Interviewer: What surface does the binder cover?

Designer: A patch of strands, loops and helices on an MBL fold metallo-hydrolase from a Marinimicrobia bacterium. The binder is a nanobody. Every structure and outcome here is a computed prediction, untested by experiment.

Interviewer: Numbering runs sequentially along each chain, without an antibody scheme.

The target is: MTPKITPTVDHWLNTGELKVGDFLIQCVETPGHTPGGTCLVINDHVFTGDTIFAGSVGRTDLPGGDWNTLCESLVKAMKEIPGDYILHPGHGLHTTLKNEMLKNPFLIPLLKRVNS

The starting nanobody is: QVQLVESGGGLVQAGGSLRLSCAASGRTSSRGAIGWFRQAPGKEREFVAAIRRIGGRTYYADSVKGRFTISRDNAKNTVYLQMNSLKPEDTAVYYCAALRNNGYTVETPENYGYWGQGTQVTVSS

Computed backbone of the complex, before any changes:
Amino acid sequence: MTPKITPTVDHWLNTGELKVGDFLIQCVETPGHTPGGTCLVINDHVFTGDTIFAGSVGRTDLPGGDWNTLCESLVKAMKEIPGDYILHPGHGLHTTLKNEMLKNPFLIPLLKRVNS
Amino acid sequence: QVQLVESGGGLVQAGGSLRLSCAASGRTSSRGAIGWFRQAPGKEREFVAAIRRIGGRTYYADSVKGRFTISRDNAKNTVYLQMNSLKPEDTAVYYCAALRNNGYTVETPENYGYWGQGTQVTVSS
């Protein structure tokens, strides 16, 4: 039996930050797969949902998806999320942005935009 | 665009403690990690410690692990370096710096785009 956990929101510290008990949860908005796509950062763990997977990225061909928006979000994520943090995709293997920037065929073409 | 001001340096006996502060200001608050580097006379600037803005992961040079603690007060936009069990070899000018891009490695001085002017720490034997 998995215990039910209802987090208590203490207060919003800044746009994109949420304090729940002793945890600081930081949000990086990454629309493109859906308009509301978001990566959640807790300590050095990142929950990327359907934005970034090991070797792939979220599909954009469903209603609400947009490839150009997802590309902007991927560039933003690569700039804002430390490369050594552990990414937990919505499904599939854990990874890091360091690894994905080396091997992910959808991120590699975007790298020149990250360094500008 | 970011200004960094160090404070808290001074003279202390070996075994003592100091707390350095790095206050950040400017149009954009520090978005990348804040790192501390130090430079003794005749030596190259070396990495001491860093803390990332997002997620808060901390990093330490081997020479200071267990003695130094880096922390951040986001409300004050200030990073602290608590230096305990100080040794004469810790004598140096200490600089804080802001990482240009939060995705960069924190130990490499070339990855930092903004630097403070430094604060002297002198540890007498």

How do they meet?

Designer: In CDR2, R52, R57 and Y59 surround target D84, while I54 rests on target Q26, V41 and P82. In CDR3, N101 and N102 lie against target K79 and E80. This design is our initial baseline.

Interviewer: What happens with the nanobody swaps I34M, R52Y and R53W?

Designer: They are expected to hurt badly, leaving no reliable pose. I34 and R53 hardly engage the target, so I suspect R52Y: tyrosine cannot replace the salt bridge to target D84.

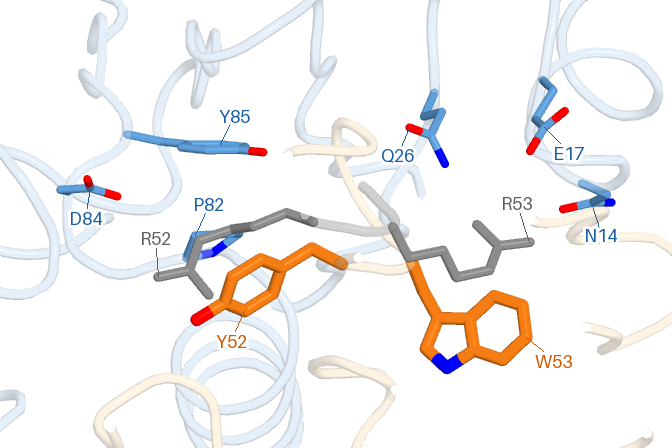
R52Y and R53W near target Q26, D84 and Y85, with old side chains gray, new ones orange and target residues blue. In every panel, a dashed line is a polar contact in that particular model; a bond that most other predictions lack is treated as absent in the text.

Interviewer: And I54T with N102K?

Designer: This candidate underperforms severely in silico, with no dependable placement. Threonine offers less hydrophobic surface to target V41 and P82, and lysine may disturb N102's hydrogen bonds to the backbone of target K79 and E80.

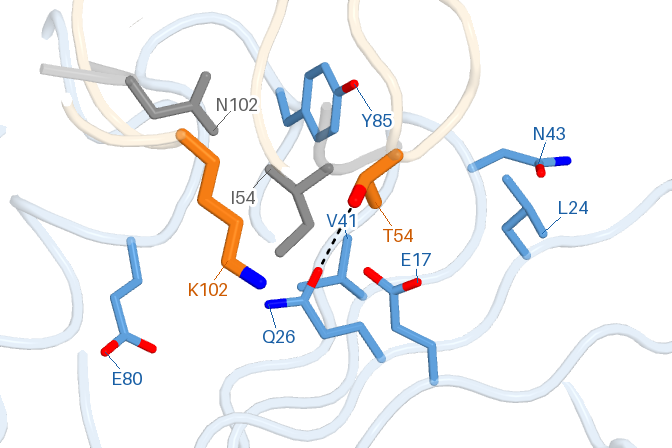
I54T and N102K near target Q26, V41 and E80.

Interviewer: What about G55I, N101L and G103F?

Designer: They are predicted to be very damaging, and the binding mode becomes uncertain. G55's backbone bonds to target Q26, perhaps where a large side chain cannot fit. Leucine also lacks N101's polar group for bonding to target V114.

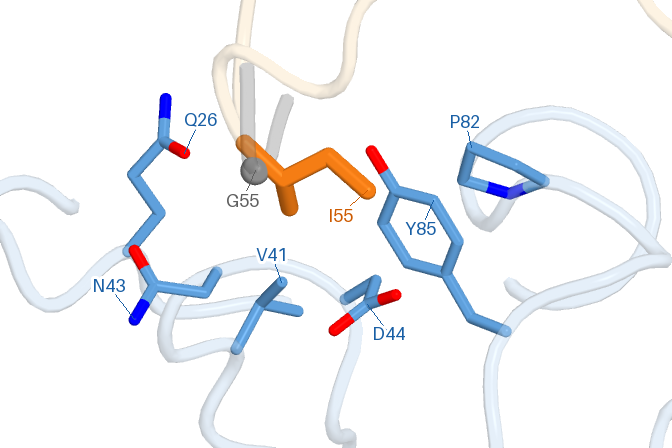
G55I overlaid on the earlier pose, near target Q26, N43 and Y85.

Interviewer: Suppose we take G56K, G103A and Y104F.

Designer: That is predicted to diminish binding. K56 reaches target D22, L24 and N43, and F104 meets target G83, K98 and M101, while A103 makes no lasting contact. But the nanobody shifts, and N102 loses its bonds to target K79 and E80, which may outweigh the gains.

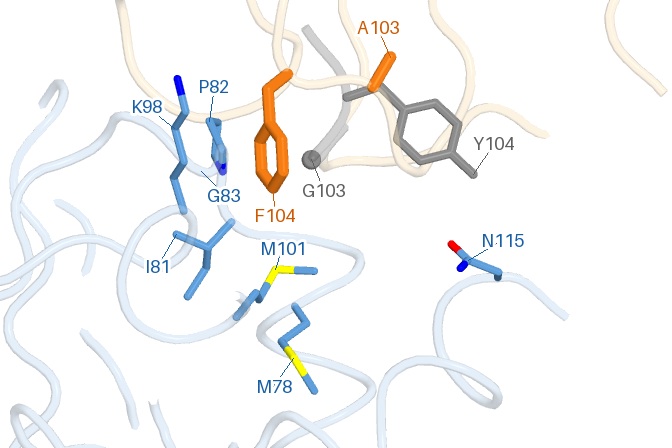
Y104F and G103A near target G83, K98 and M101.

Interviewer: How do I54L and G103L fare?

Designer: They are predicted to boost binding and become the baseline. L54 adds target V28 and I81 to its contacts. Where glycine only grazed the surface, L103 lies against target L97 and M101, a plausible hydrophobic match. The pose moves, so N101 releases target K79 and V114, while N102 gains a backbone bond with target G83.

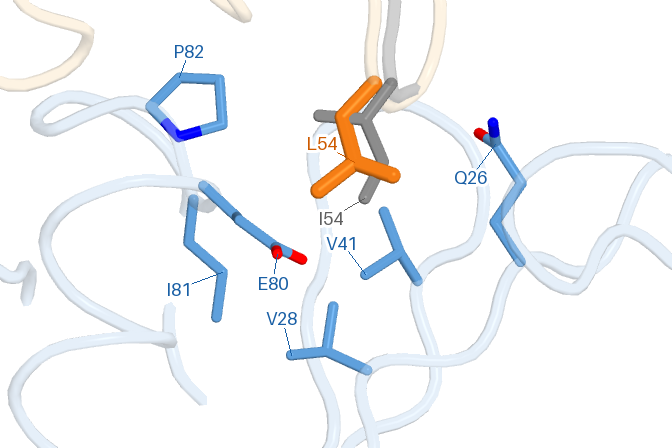
I54L near target V28, V41 and I81.

Interviewer: And R53W plus T105D?

Designer: The pair is predicted to be tolerated, with no clear gain, so the baseline stays. Tryptophan only brushes target Q26, as arginine did, and D105 finds no stable partner where threonine skimmed target K98.

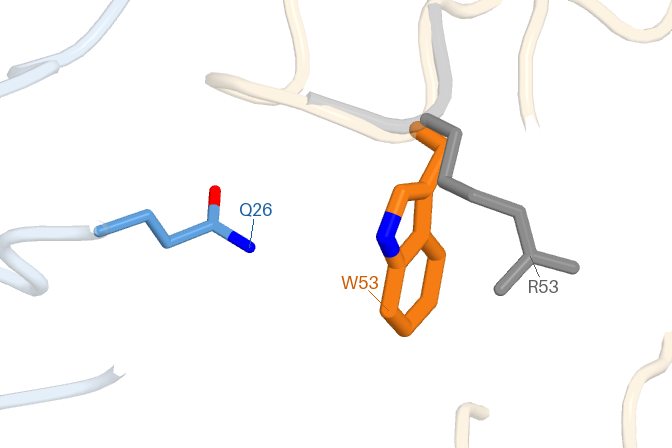
R53W near target Q26.

Interviewer: What do R52T, L54N and N102F do?

Designer: They are expected to hurt greatly, and no convincing complex emerges. Threonine gives up the salt bridge to target D84, asparagine brings polarity to target V28 and V41, and phenylalanine removes N102's hydrogen-bonding side chain. Any could be responsible.

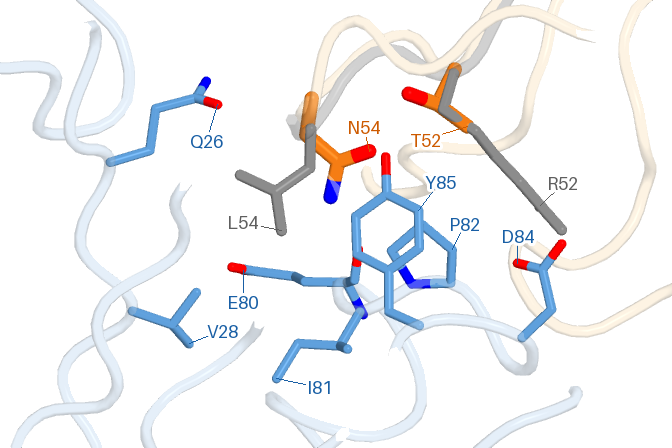
L54N and R52T overlaid on the earlier pose, near target V28, P82 and D84.

Interviewer: Take G55M, Y59L and N101D.

Designer: Predicted binding falls sharply, with the pose unresolved. Methionine may crowd the backbone approach to target Q26, leucine cannot keep Y59's hydrogen bond to target D84, and aspartate adds charge where N101 bonded to target N115.

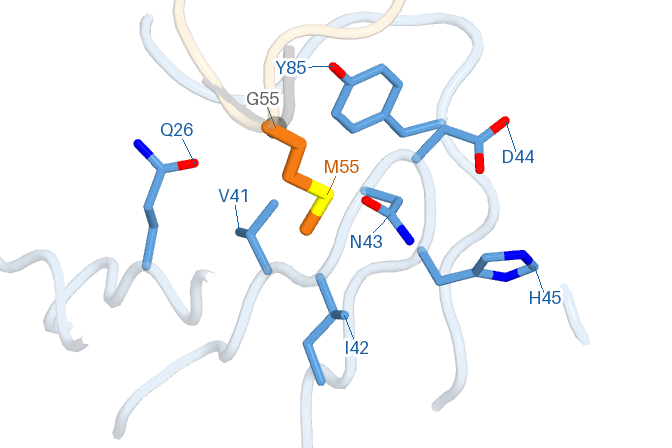
G55M overlaid on the earlier pose, near target Q26, N43 and D44.

Interviewer: How about I34M, R53W and L54I?

Designer: This candidate outperforms the baseline in silico and replaces it. The contacts hardly explain why: neither M34 nor W53 holds the target, and I54 gives up target V28 and I81. Elsewhere, Y104 gains a hydrogen bond to target N115. Since I34M and R53W appear here too, R52Y looks more suspect in the first candidate.

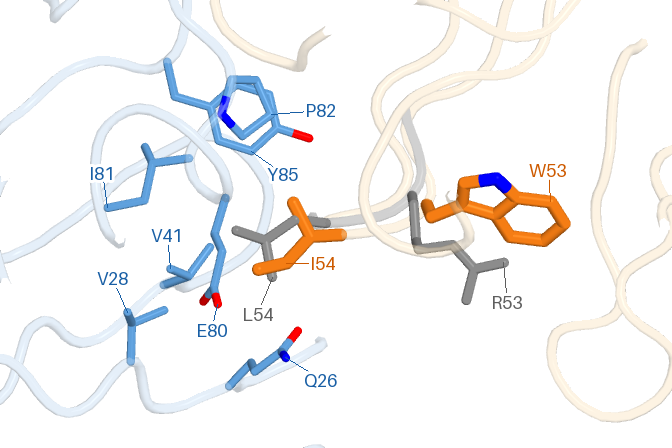
L54I and R53W near target Q26, V41 and P82.

Interviewer: And Y59R, N101F and L103N?

Designer: They are predicted to be highly damaging, leaving no trustworthy pose. Arginine replaces Y59's bond and packing at target D84, and asparagine probably suits target L97 and M101 less than leucine does. N101 had only glancing contacts, so phenylalanine's role is unclear.

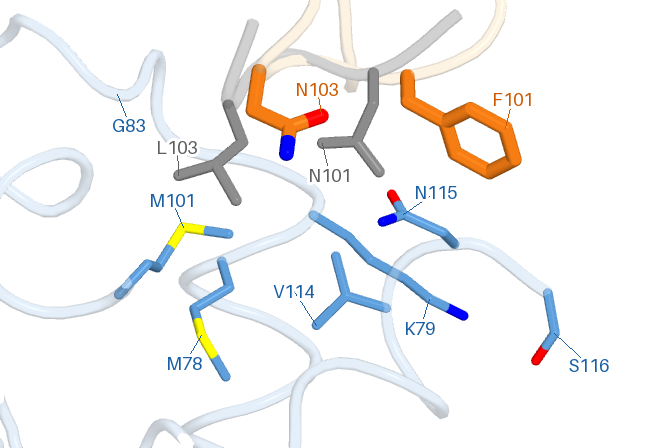
L103N and N101F near target K79, M101 and V114.

Interviewer: What comes of R52S, I54V and G55S?

Designer: The candidate underperforms drastically in silico and finds no clear placement. Serine at 52 forfeits the salt bridge to target D84, valine offers less surface to target V41 and P82, and serine at 55 may restrict the turn.

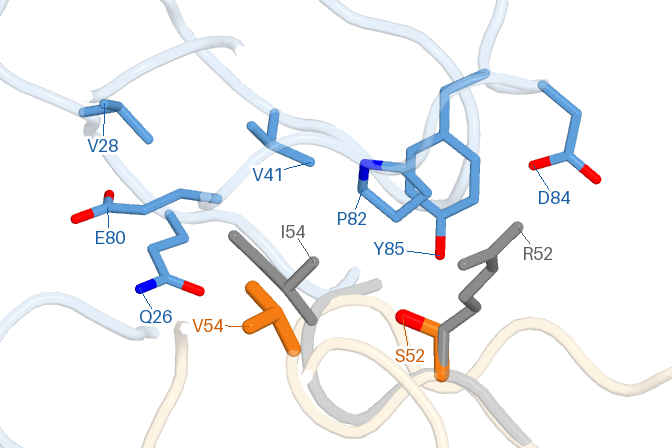
I54V and R52S overlaid on the earlier pose, near target V41, P82 and D84.

Interviewer: Consider G32E, W53R and L103G.

Designer: Those are expected to hurt. E32 finds no partner, and although R53 gains a backbone bond to target Q26, I54 stops packing there. Glycine at 103 abandons target L97 and M101, which suggests that leucine's contact is useful.

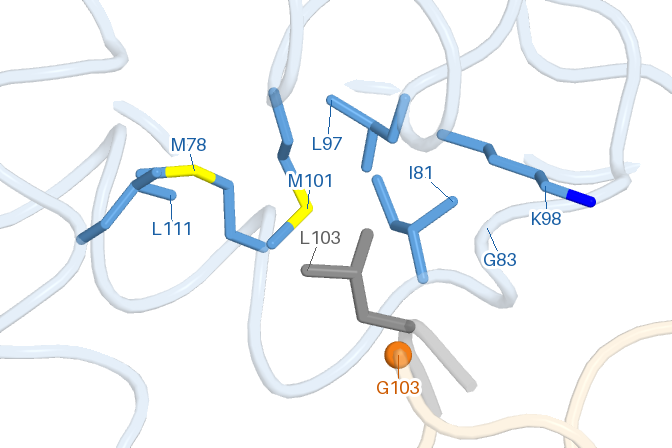
L103G near target M78, L97 and M101.

Interviewer: What of G32Y, T105D and V106A?

Designer: They are predicted to be advantageous and form the new baseline. Y32 lies against target K79 and E80, which glycine never held. D105 forms a salt bridge with target K98, while A106, like valine, stays clear. L103 also gains a backbone bond with target M78. T105D made no such bridge earlier, so its value probably depends on context.

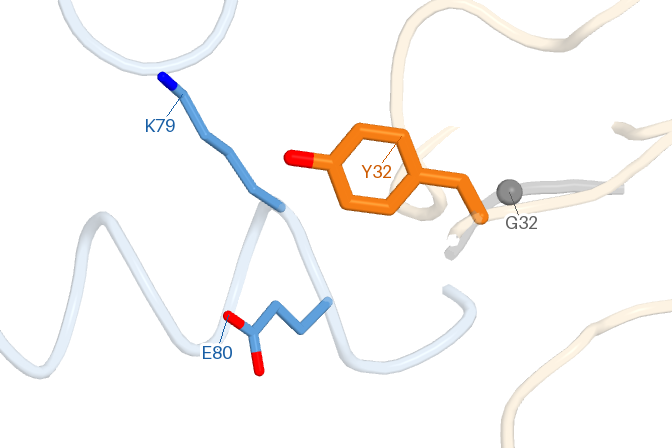
G32Y near target K79 and E80.

Interviewer: And W53R, D105T and G113D?

Designer: They are predicted to diminish binding steeply, with no credible pose. Threonine removes the charge pairing with target K98. Yet earlier designs docked with both R53 and T105, so G113D may contribute, although G113 had no lasting target contact.

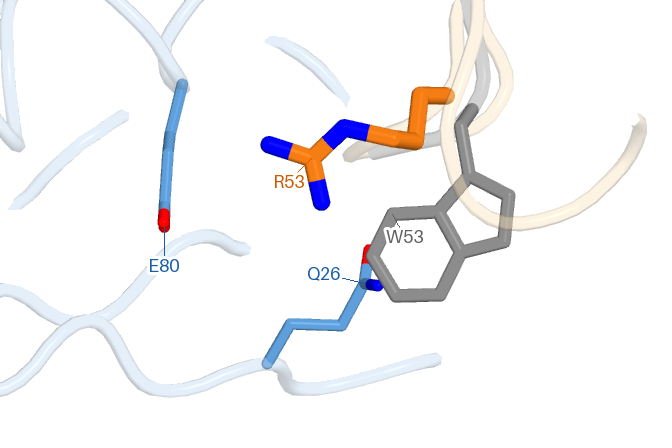
W53R near target Q26 and E80.

Interviewer: How do Y32A, Y59F and N102D fare?

Designer: Expect them to hurt heavily, as the modelled placement becomes unreliable. Alanine removes the ring against target K79 and E80, phenylalanine lacks the hydroxyl for target D84, and aspartate puts negative charge beside target E80 and nearby backbone oxygens.

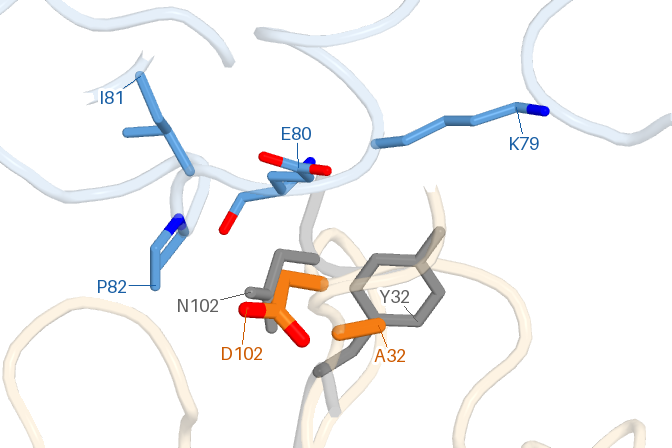
N102D and Y32A near target K79, E80 and P82.

Interviewer: Which design comes out best overall?

Designer: The one carrying G32Y, I34M, R53W, G103L, T105D and V106A. It far outperforms the start in silico, with a confidently predicted interface.

Its sequence is: QVQLVESGGGLVQAGGSLRLSCAASGRTSSRYAMGWFRQAPGKEREFVAAIRWIGGRTYYADSVKGRFTISRDNAKNTVYLQMNSLKPEDTAVYYCAALRNNLYDAETPENYGYWGQGTQVTVSS

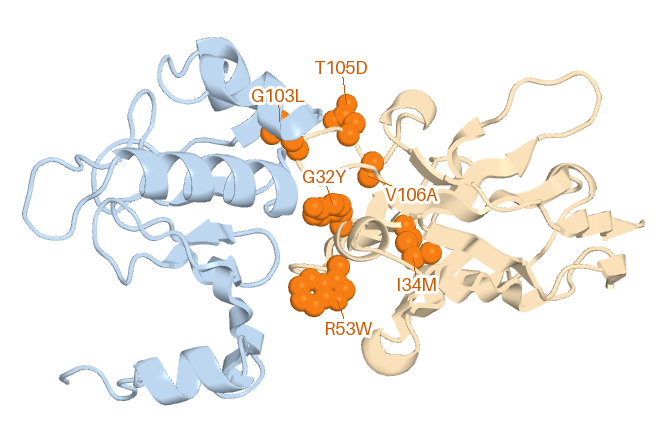
The final complex, with the target pale blue, the nanobody pale orange and side chains that differ from the start as orange spheres.

Interviewer: So what does this target want?

Designer: The predictions favor arginines at nanobody positions 52 and 57 and tyrosine at 59 around target D84, with R57 also pairing with target D44. They favor isoleucine or leucine at 54 over target V41 and P82, glycine at 55, and asparagine at 102 along the target backbone from K79 to G83. The best design extends that core with an aromatic ring at 32, leucine at 103 against target L97 and M101, tyrosine at 104 near target N115, and aspartate at 105 facing target K98.

They disfavor replacing R52, G55, Y59, N101 or N102, putting smaller or polar residues at 54, and giving up L103. Because every candidate combines swaps, these preferences remain inferences.